Swaps in a minibinder against an Olleya LuxR family regulator

The target is a two component transcriptional regulator of the LuxR family, from Olleya.

Target sequence: MSATIVIADDHPLMLRGLSDFITSKGFDIIGSAEDGQTAYNLIVKLKPDLALLDIRMPKMTGLEVAEACFKNELDTKVILITFDNEEHLFDKARACNVYGYILKEFAVEEIETCIAHTLKGEHYFSQEMASYLNAKVTYSSSTLTELLTPTEIKVVKLLSEKLTSTEIAEQLMCSPRTIEKHRSNIVKKLDLKKSHNELMLWANMNKDIINDATI

Starting binder: SARELRREARRLLERVERFYNIPGLPAFFRRSAEDALEALRKLLDDIGRYIREHEDDEEEDEELRELKREYRHIDVFYRLKLRMYEEYIRRQ

Structure prediction before any mutation:
Amino acid sequence: MSATIVIADDHPLMLRGLSDFITSKGFDIIGSAEDGQTAYNLIVKLKPDLALLDIRMPKMTGLEVAEACFKNELDTKVILITFDNEEHLFDKARACNVYGYILKEFAVEEIETCIAHTLKGEHYFSQEMASYLNAKVTYSSSTLTELLTPTEIKVVKLLSEKLTSTEIAEQLMCSPRTIEKHRSNIVKKLDLKKSHNELMLWANMNKDIINDATI
Amino acid sequence: SARELRREARRLLERVERFYNIPGLPAFFRRSAEDALEALRKLLDDIGRYIREHEDDEEEDEELRELKREYRHIDVFYRLKLRMYEEYIRRQ
Repeated sequence: MSATIVIADDHPLMLRGLSDFITSKGFDIIGSAEDGQTAYNLIVKLKPDLALLDIRMPKMTGLEVAEACFKNELDTKVILITFDNEEHLFDKARACNVYGYILKEFAVEEIETCIAHTLKGEHYFSQEMASYLNAKVTYSSSTLTELLTPTEIKVVKLLSEKLTSTEIAEQLMCSPRTIEKHRSNIVKKLDLKKSHNELMLWANMNKDIINDATI
Repeated sequence: SARELRREARRLLERVERFYNIPGLPAFFRRSAEDALEALRKLLDDIGRYIREHEDDEEEDEELRELKREYRHIDVFYRLKLRMYEEYIRRQ
């Protein structure tokens, strides 16, 4: 018998795309919801093997649903899928015994494996979040100043402070397009994957080295 | 315009879903699926270009904010459907 899943996301395109994909892999979507309260009610009623939840939803967030499932000792295992790559959300998810945490940008690559691990009672983290958790200093500050221009160092510092490209462009008195070009060059120089969030994640994890390179 | 691009995206997505919801996707639908995927890729390129050309607008209007959000969702949807199509072709 195939594993049963309740899926929830407040964006209709995500519900349809993920549901179709997961169904194509042989799993059984037995309920879907566009908000967290409805998702929680379905989990209680249908007792699925898994709940695949977006974090940002009306009425209840996916984290609040996961917390409710944990506190009420429900057997359903929760997987969170999100555009948000913030470390504090990851820490909260672990505290609620969440089994999976993946970024939507990598759902195509990771969701099937994540579901398989979860069904075995194993935890699964996005490869991008795994890089965050296992990040070791790859560069010294002196190496960083040799690889990056002074402007590029300023860009990574501001990224580590979670500024948007628009905010960075304003501080550096240039266009956001110019900032995106700097980001692309930095990604190449640091040999990072061409992922929208990879540079920001790297910058956040390497704040101390970046700060030492800034002068 | 952002509103025009959002309308075109909605229309295209409805057409794409009709083609992908047919069980046992016959060979004659393969070219239609490829055309839909190509149209989605082209739409994403157009939306992405529009967003980049308007990124330095500090006070972006509501339509641009909605378009940015839609871009991320369409991109994930496209990659999911592309992978499903590639796996379907591999099994043929």

All structures and binding changes here were computed by a structure prediction model, and none was measured.

1. The first mutant combined E17I, D56I, F77V and R79I. Binder Glu17 had a salt bridge to target Arg16, Phe77 lay against target Leu13 and Gly17, Arg79 hydrogen bonded to the backbone of target Glu105, and Asp56 had no lasting contact. Predicted binding was unchanged, so the starting design stayed the current lead. Ile17 met target Leu13 and Arg16, Val77 target Met14, and Ile79 target Val108. New nonpolar contacts may have offset the lost polar ones.

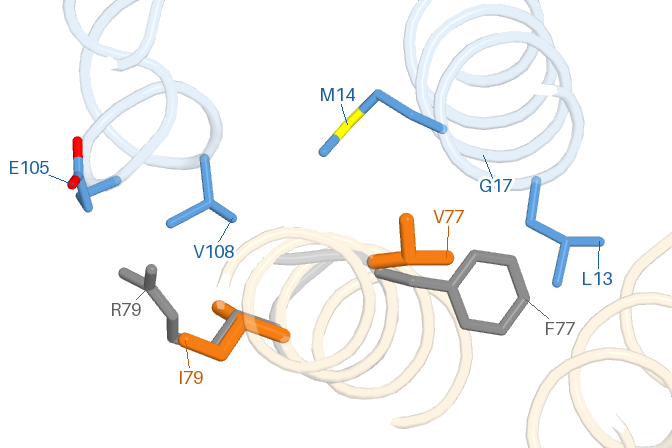
F77V and R79I near target Leu13, Met14, Gly17, Glu105 and Val108, with old side chains gray, new ones orange and target residues blue. Throughout, dashed lines are the polar contacts of just the one model drawn; some don't hold up in repeat predictions, and the text doesn't count them.

2. Next came E53M, E55R and R72E. Of these binder positions only Arg72 touched the target, resting on Phe83 and pairing with Glu105. The swaps left predicted binding about where it was and were not kept. Glu72 still lay on target Phe83, so the salt bridge looked dispensable.

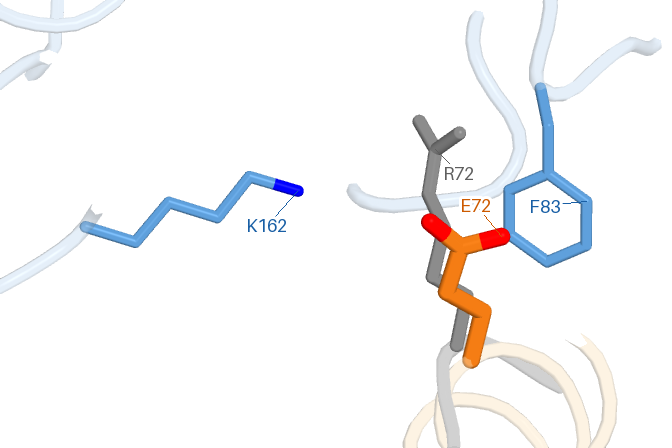
R72E with target Phe83 and Lys162.

3. E53D, E58D, R72E and V76G changed two noncontacting binder residues, Arg72 again, and Val76, which sat against target Met14 and Phe83. Predicted binding was sharply reduced, and no reliable pose emerged. Since R72E had been tolerated before, V76G was the main suspect: glycine leaves a nonpolar patch uncovered and tends to destabilize helices.

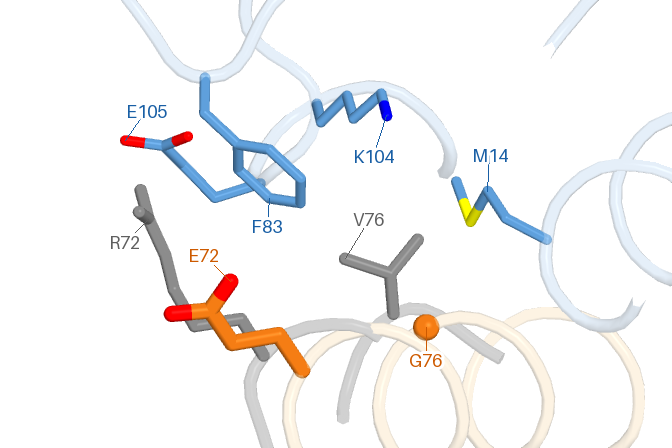
V76G and R72E beside target Met14, Phe83, Lys104 and Glu105.

4. This mutant carried E17L, D56S, E70M and M84R. Besides the Glu17 salt bridge and the noncontacting Asp56, it altered binder Glu70, hydrogen bonded to target His11, and Met84, which covered target Asp20 and Phe21. The result was a large reduction in predicted binding, with the binder's placement uncertain. Charged arginine may have suited the Phe21 ring poorly, though the other swaps could have contributed.

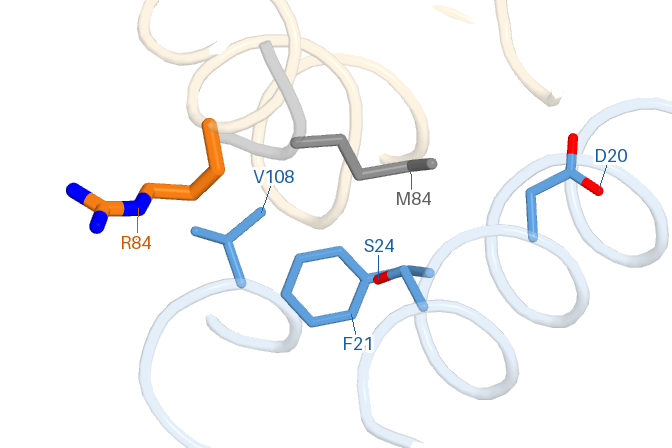
M84R near target Asp20, Phe21, Ser24 and Val108.

5. E58L, R72S, R83M and M84F went in together. Binder Arg83 had lain across target Phe21 and Val108, with Met84 also on Phe21, Arg72 on target Phe83, and Glu58 free. Predicted binding was greatly reduced. There was no trustworthy pose to inspect, but reshaping two neighbors on the same aromatic ring plausibly spoiled the fit.

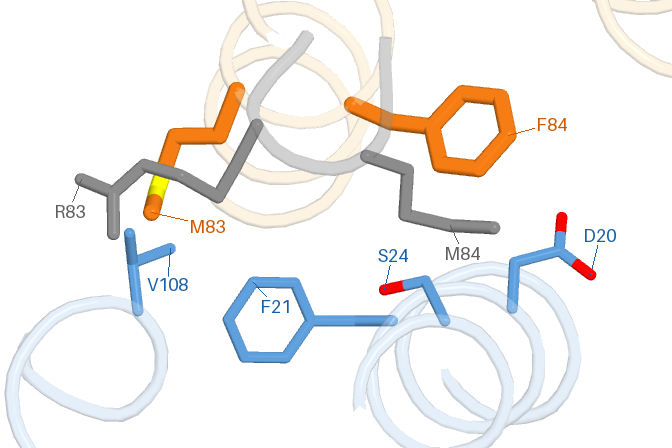
R83M and M84F around target Asp20, Phe21, Ser24 and Val108.

6. D56R, R79E and L80D replaced the binder's noncontacting Asp56, its backbone-bonding Arg79, and Leu80, which nestled among target Gly17, Leu18, Phe21 and Val108. These swaps reduced predicted binding severely and left the docking unresolved. Burying aspartate in a greasy pocket was probably costly, and Glu79 may also have repelled target Glu105.

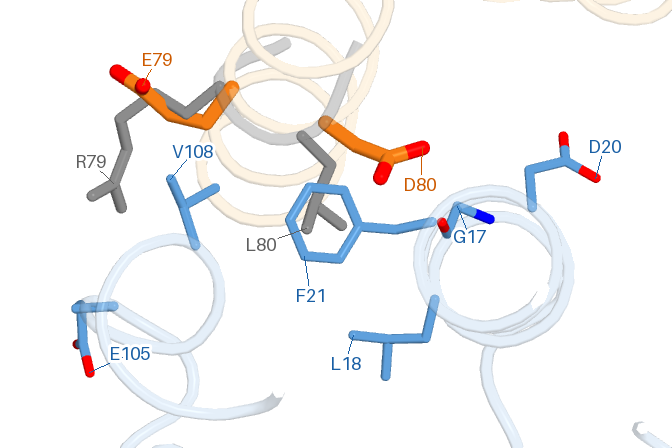
L80D and R79E with target Gly17, Leu18, Phe21, Glu105 and Val108.

7. V76L, R79G and L80A hit three binder residues that between them touched target Met14, Phe83, Glu105 and the Phe21 pocket. Predicted binding came out much reduced, without a dependable pose. Alanine likely underfilled the pocket, leucine may have crowded position 76, and glycine could have loosened the helix. Their effects could not be separated.

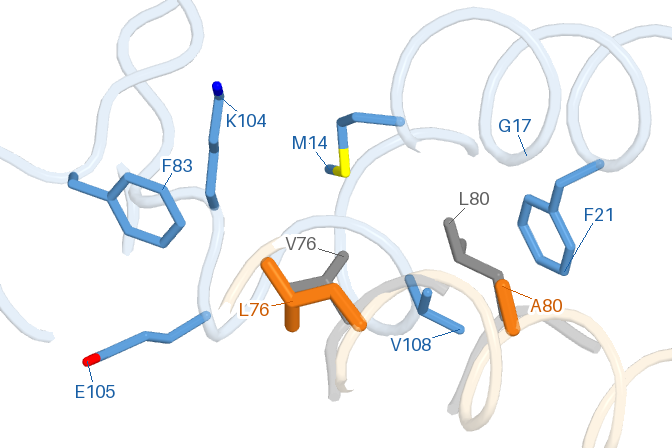
V76L and L80A among target Met14, Gly17, Phe21, Phe83 and Val108.

8. The swaps here were E58N, K81R and E87D. Binder Lys81 and Glu87 formed salt bridges with target Asp20 and Lys25 respectively, while Glu58 made no contact. Predicted binding was essentially unchanged, and the current lead stood. Both bridges survived, as might be expected with the charges conserved, although Arg81 also came near the like charge of target Arg16.

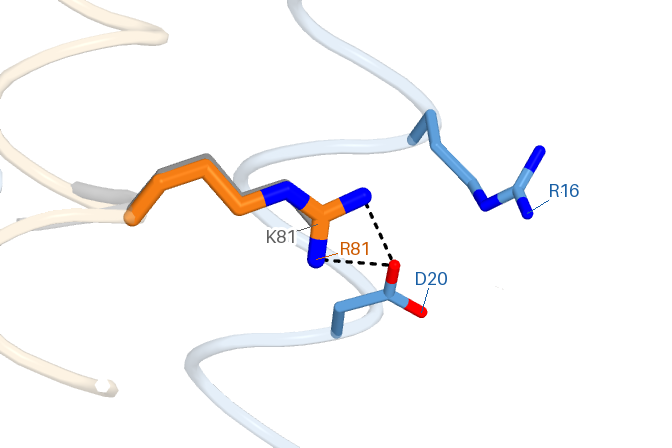
K81R beside target Arg16 and Asp20.

9. E17N, E55D, R72H and L80K altered the binder's partners for target Arg16, Phe83 and Glu105, its noncontacting Glu55, and the pocket-filling leucine. A steep reduction in predicted binding followed, and the model could not place the binder with confidence. Lysine, like aspartate, probably brought charge where a nonpolar side chain was needed.

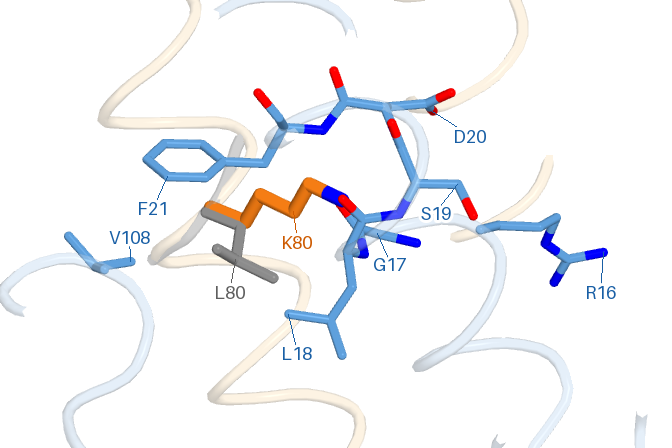
L80K with target Gly17, Leu18, Phe21 and Val108.

10. This mutant had R31K, H73T, K81E and M84I. Binder His73 had touched target His11, Met14 and Phe83, Lys81 paired with target Asp20, Met84 covered target Asp20 and Phe21, and Arg31 was free. Predicted binding improved, making this the current lead, with all four swaps carried forward. Thr73 exchanged target Phe83 for Leu13, and Ile84 additionally reached target Ser24. Better packing by these branched side chains may have outweighed two apparent costs: Glu81 faced the like charge of target Asp20, and binder Glu70 lost its hydrogen bond.

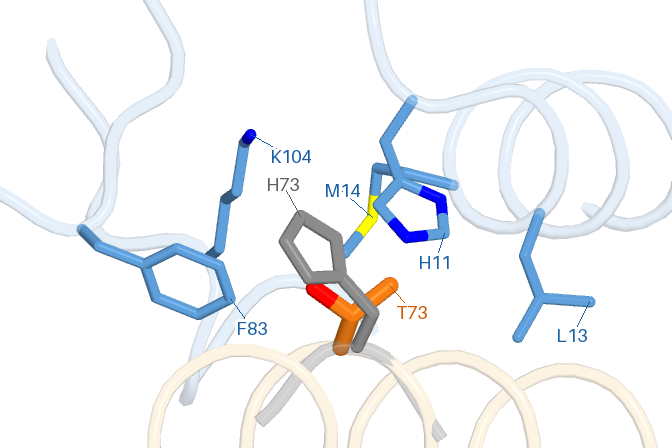
H73T near target His11, Leu13, Met14 and Phe83.

11. R72Y, V76G, E81I and I84L were made on that design. Binder Arg72 held target Phe83 and Glu105, Val76 touched target Met14, Phe83 and Lys104, Glu81 met target Asp20, and Ile84 spanned target Asp20, Phe21 and Ser24. Predicted binding was heavily reduced, and no convincing pose was found. Glycine at 76 was again a likely cause, so this said little about the other swaps.

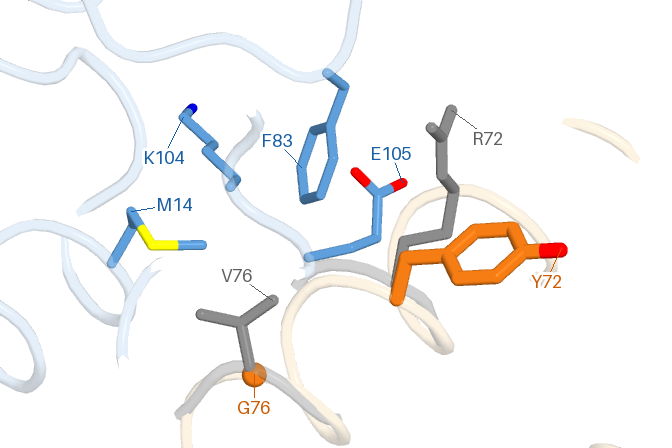
R72Y and V76G with target Met14, Phe83, Lys104 and Glu105.

12. Y20K, A27P and V76T changed binder Tyr20, which had a backbone hydrogen bond with target Arg16, the noncontacting Ala27, and Val76 on its Met14 and Phe83 patch. The mutant showed reduced predicted binding. Lys20 only grazed target Arg16 and Asp20, and Thr76 kept just target Met14. Threonine resembles valine in shape, so its hydroxyl may have been unwelcome, but proline could also have distorted the second helix.

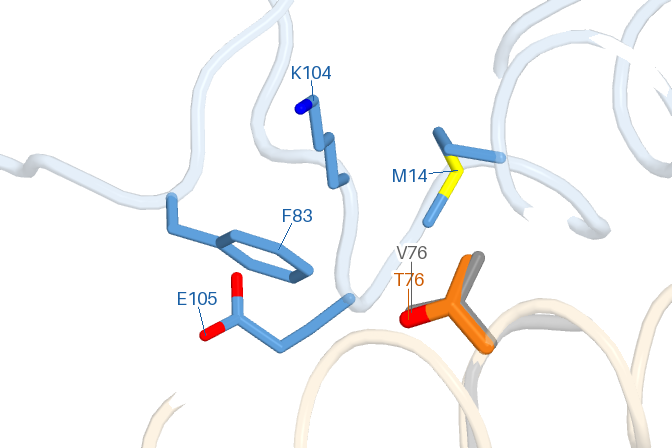
V76T beside target Met14, Phe83 and Lys104.

13. R72K, F77L and E81K acted on the binder residues touching target Phe83 and Glu105, Leu13 and Gly17, and Asp20, respectively. Predicted binding was reduced. Lys72 retained only its packing on target Phe83, Leu77 shifted from target Gly17 to Met14, and binder Thr73 and Ile84 lost target Leu13 and Ser24. Lys81 regained the salt bridge, which apparently could not make up for these small losses.

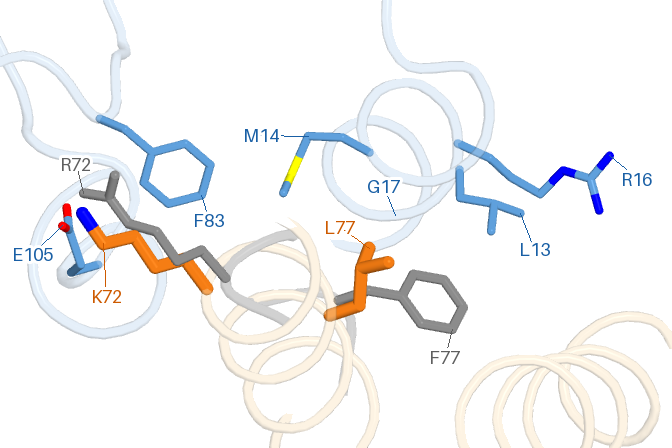
F77L and R72K with target Leu13, Met14, Gly17, Phe83 and Glu105.

14. F77M, E81Y and R83H replaced binder Phe77 on target Leu13 and Gly17, Glu81 on target Asp20, and Arg83 on target Phe21 and Val108. Together they caused a large reduction in predicted binding. Met77 touched target Leu13 and Met14, Tyr81 hydrogen bonded to target Asp20, and His83 kept its packing while bonding to target Lys25. Binder Thr73 slipped off target Leu13, but the contacts did not explain so large a drop.

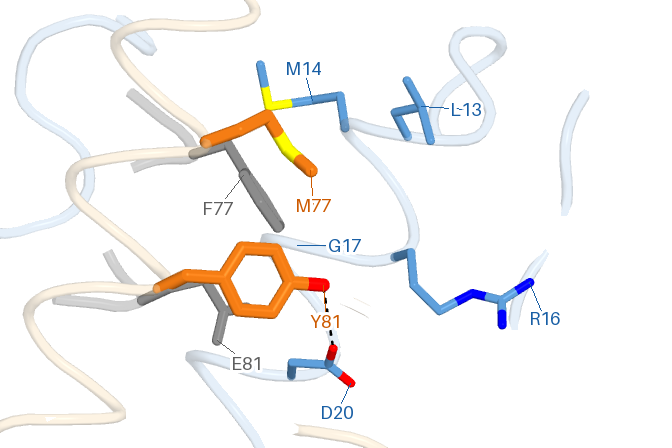
E81Y and F77M near target Leu13, Met14, Gly17 and Asp20.

15. E4M, D61L and E66D changed binder residues with no lasting target contact, in the first helix, a loop and the third helix. Predicted binding improved greatly, and all three swaps were kept. The new residues made no lasting contact either, but the pose shifted. Binder Phe28 reached target Asp20, Asp35 paired with target Arg16, and Arg69 approached target Arg56. Binder Leu13 and Thr73 left target Leu13, and Arg79 let go of target Glu105. The effect was presumably indirect, perhaps through the binder's shape or reduced negative charge.

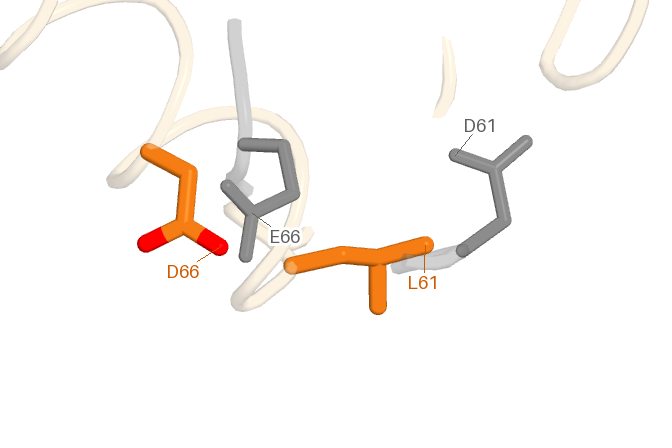
E66D and D61L, with no target residue close enough to draw.

That last mutant was the best overall, with predicted binding far above the start and a confidently modelled interface. It carried E4M, R31K, D61L, E66D, H73T, K81E and M84I.

Final binder: SARMLRREARRLLERVERFYNIPGLPAFFRKSAEDALEALRKLLDDIGRYIREHEDDEEELEELRDLKREYRTIDVFYRLELRIYEEYIRRQ

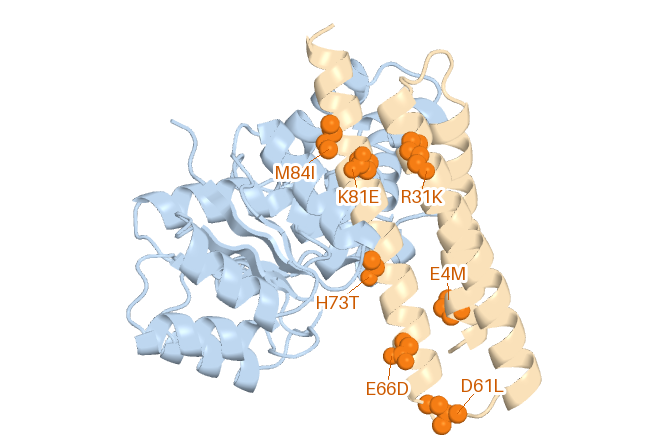
The whole final complex, with the target pale blue, the binder pale orange and side chains that differ from the start as orange spheres.

For this target, the predictions favor a binder helix with a closely fitted nonpolar face. Leu80 belongs among target Gly17, Leu18, Phe21 and Val108, and Val76 against target Met14 and Phe83. Every mutant changing either had reduced predicted binding, though always alongside other swaps. Around them, the favored binder residues are compact Thr73 at target His11 and Met14, Phe77 over target Leu13 and Gly17, and long Arg83 and branched Ile84 on target Phe21.

Polar contacts ring this core in the final model: binder Asp35, Arg69, Arg72, Glu87 and Arg15 pair with target Arg16, Asp84, Glu105, Lys25 and Glu167, respectively. The salt bridges at binder positions 17, 72 and 81 each appeared expendable, and positions away from the interface are worth exploring too. The predictions argue against charge or a small side chain at 80, against glycine, leucine or threonine at 76 and, more tentatively, against replacing Arg83 or putting arginine or phenylalanine at 84.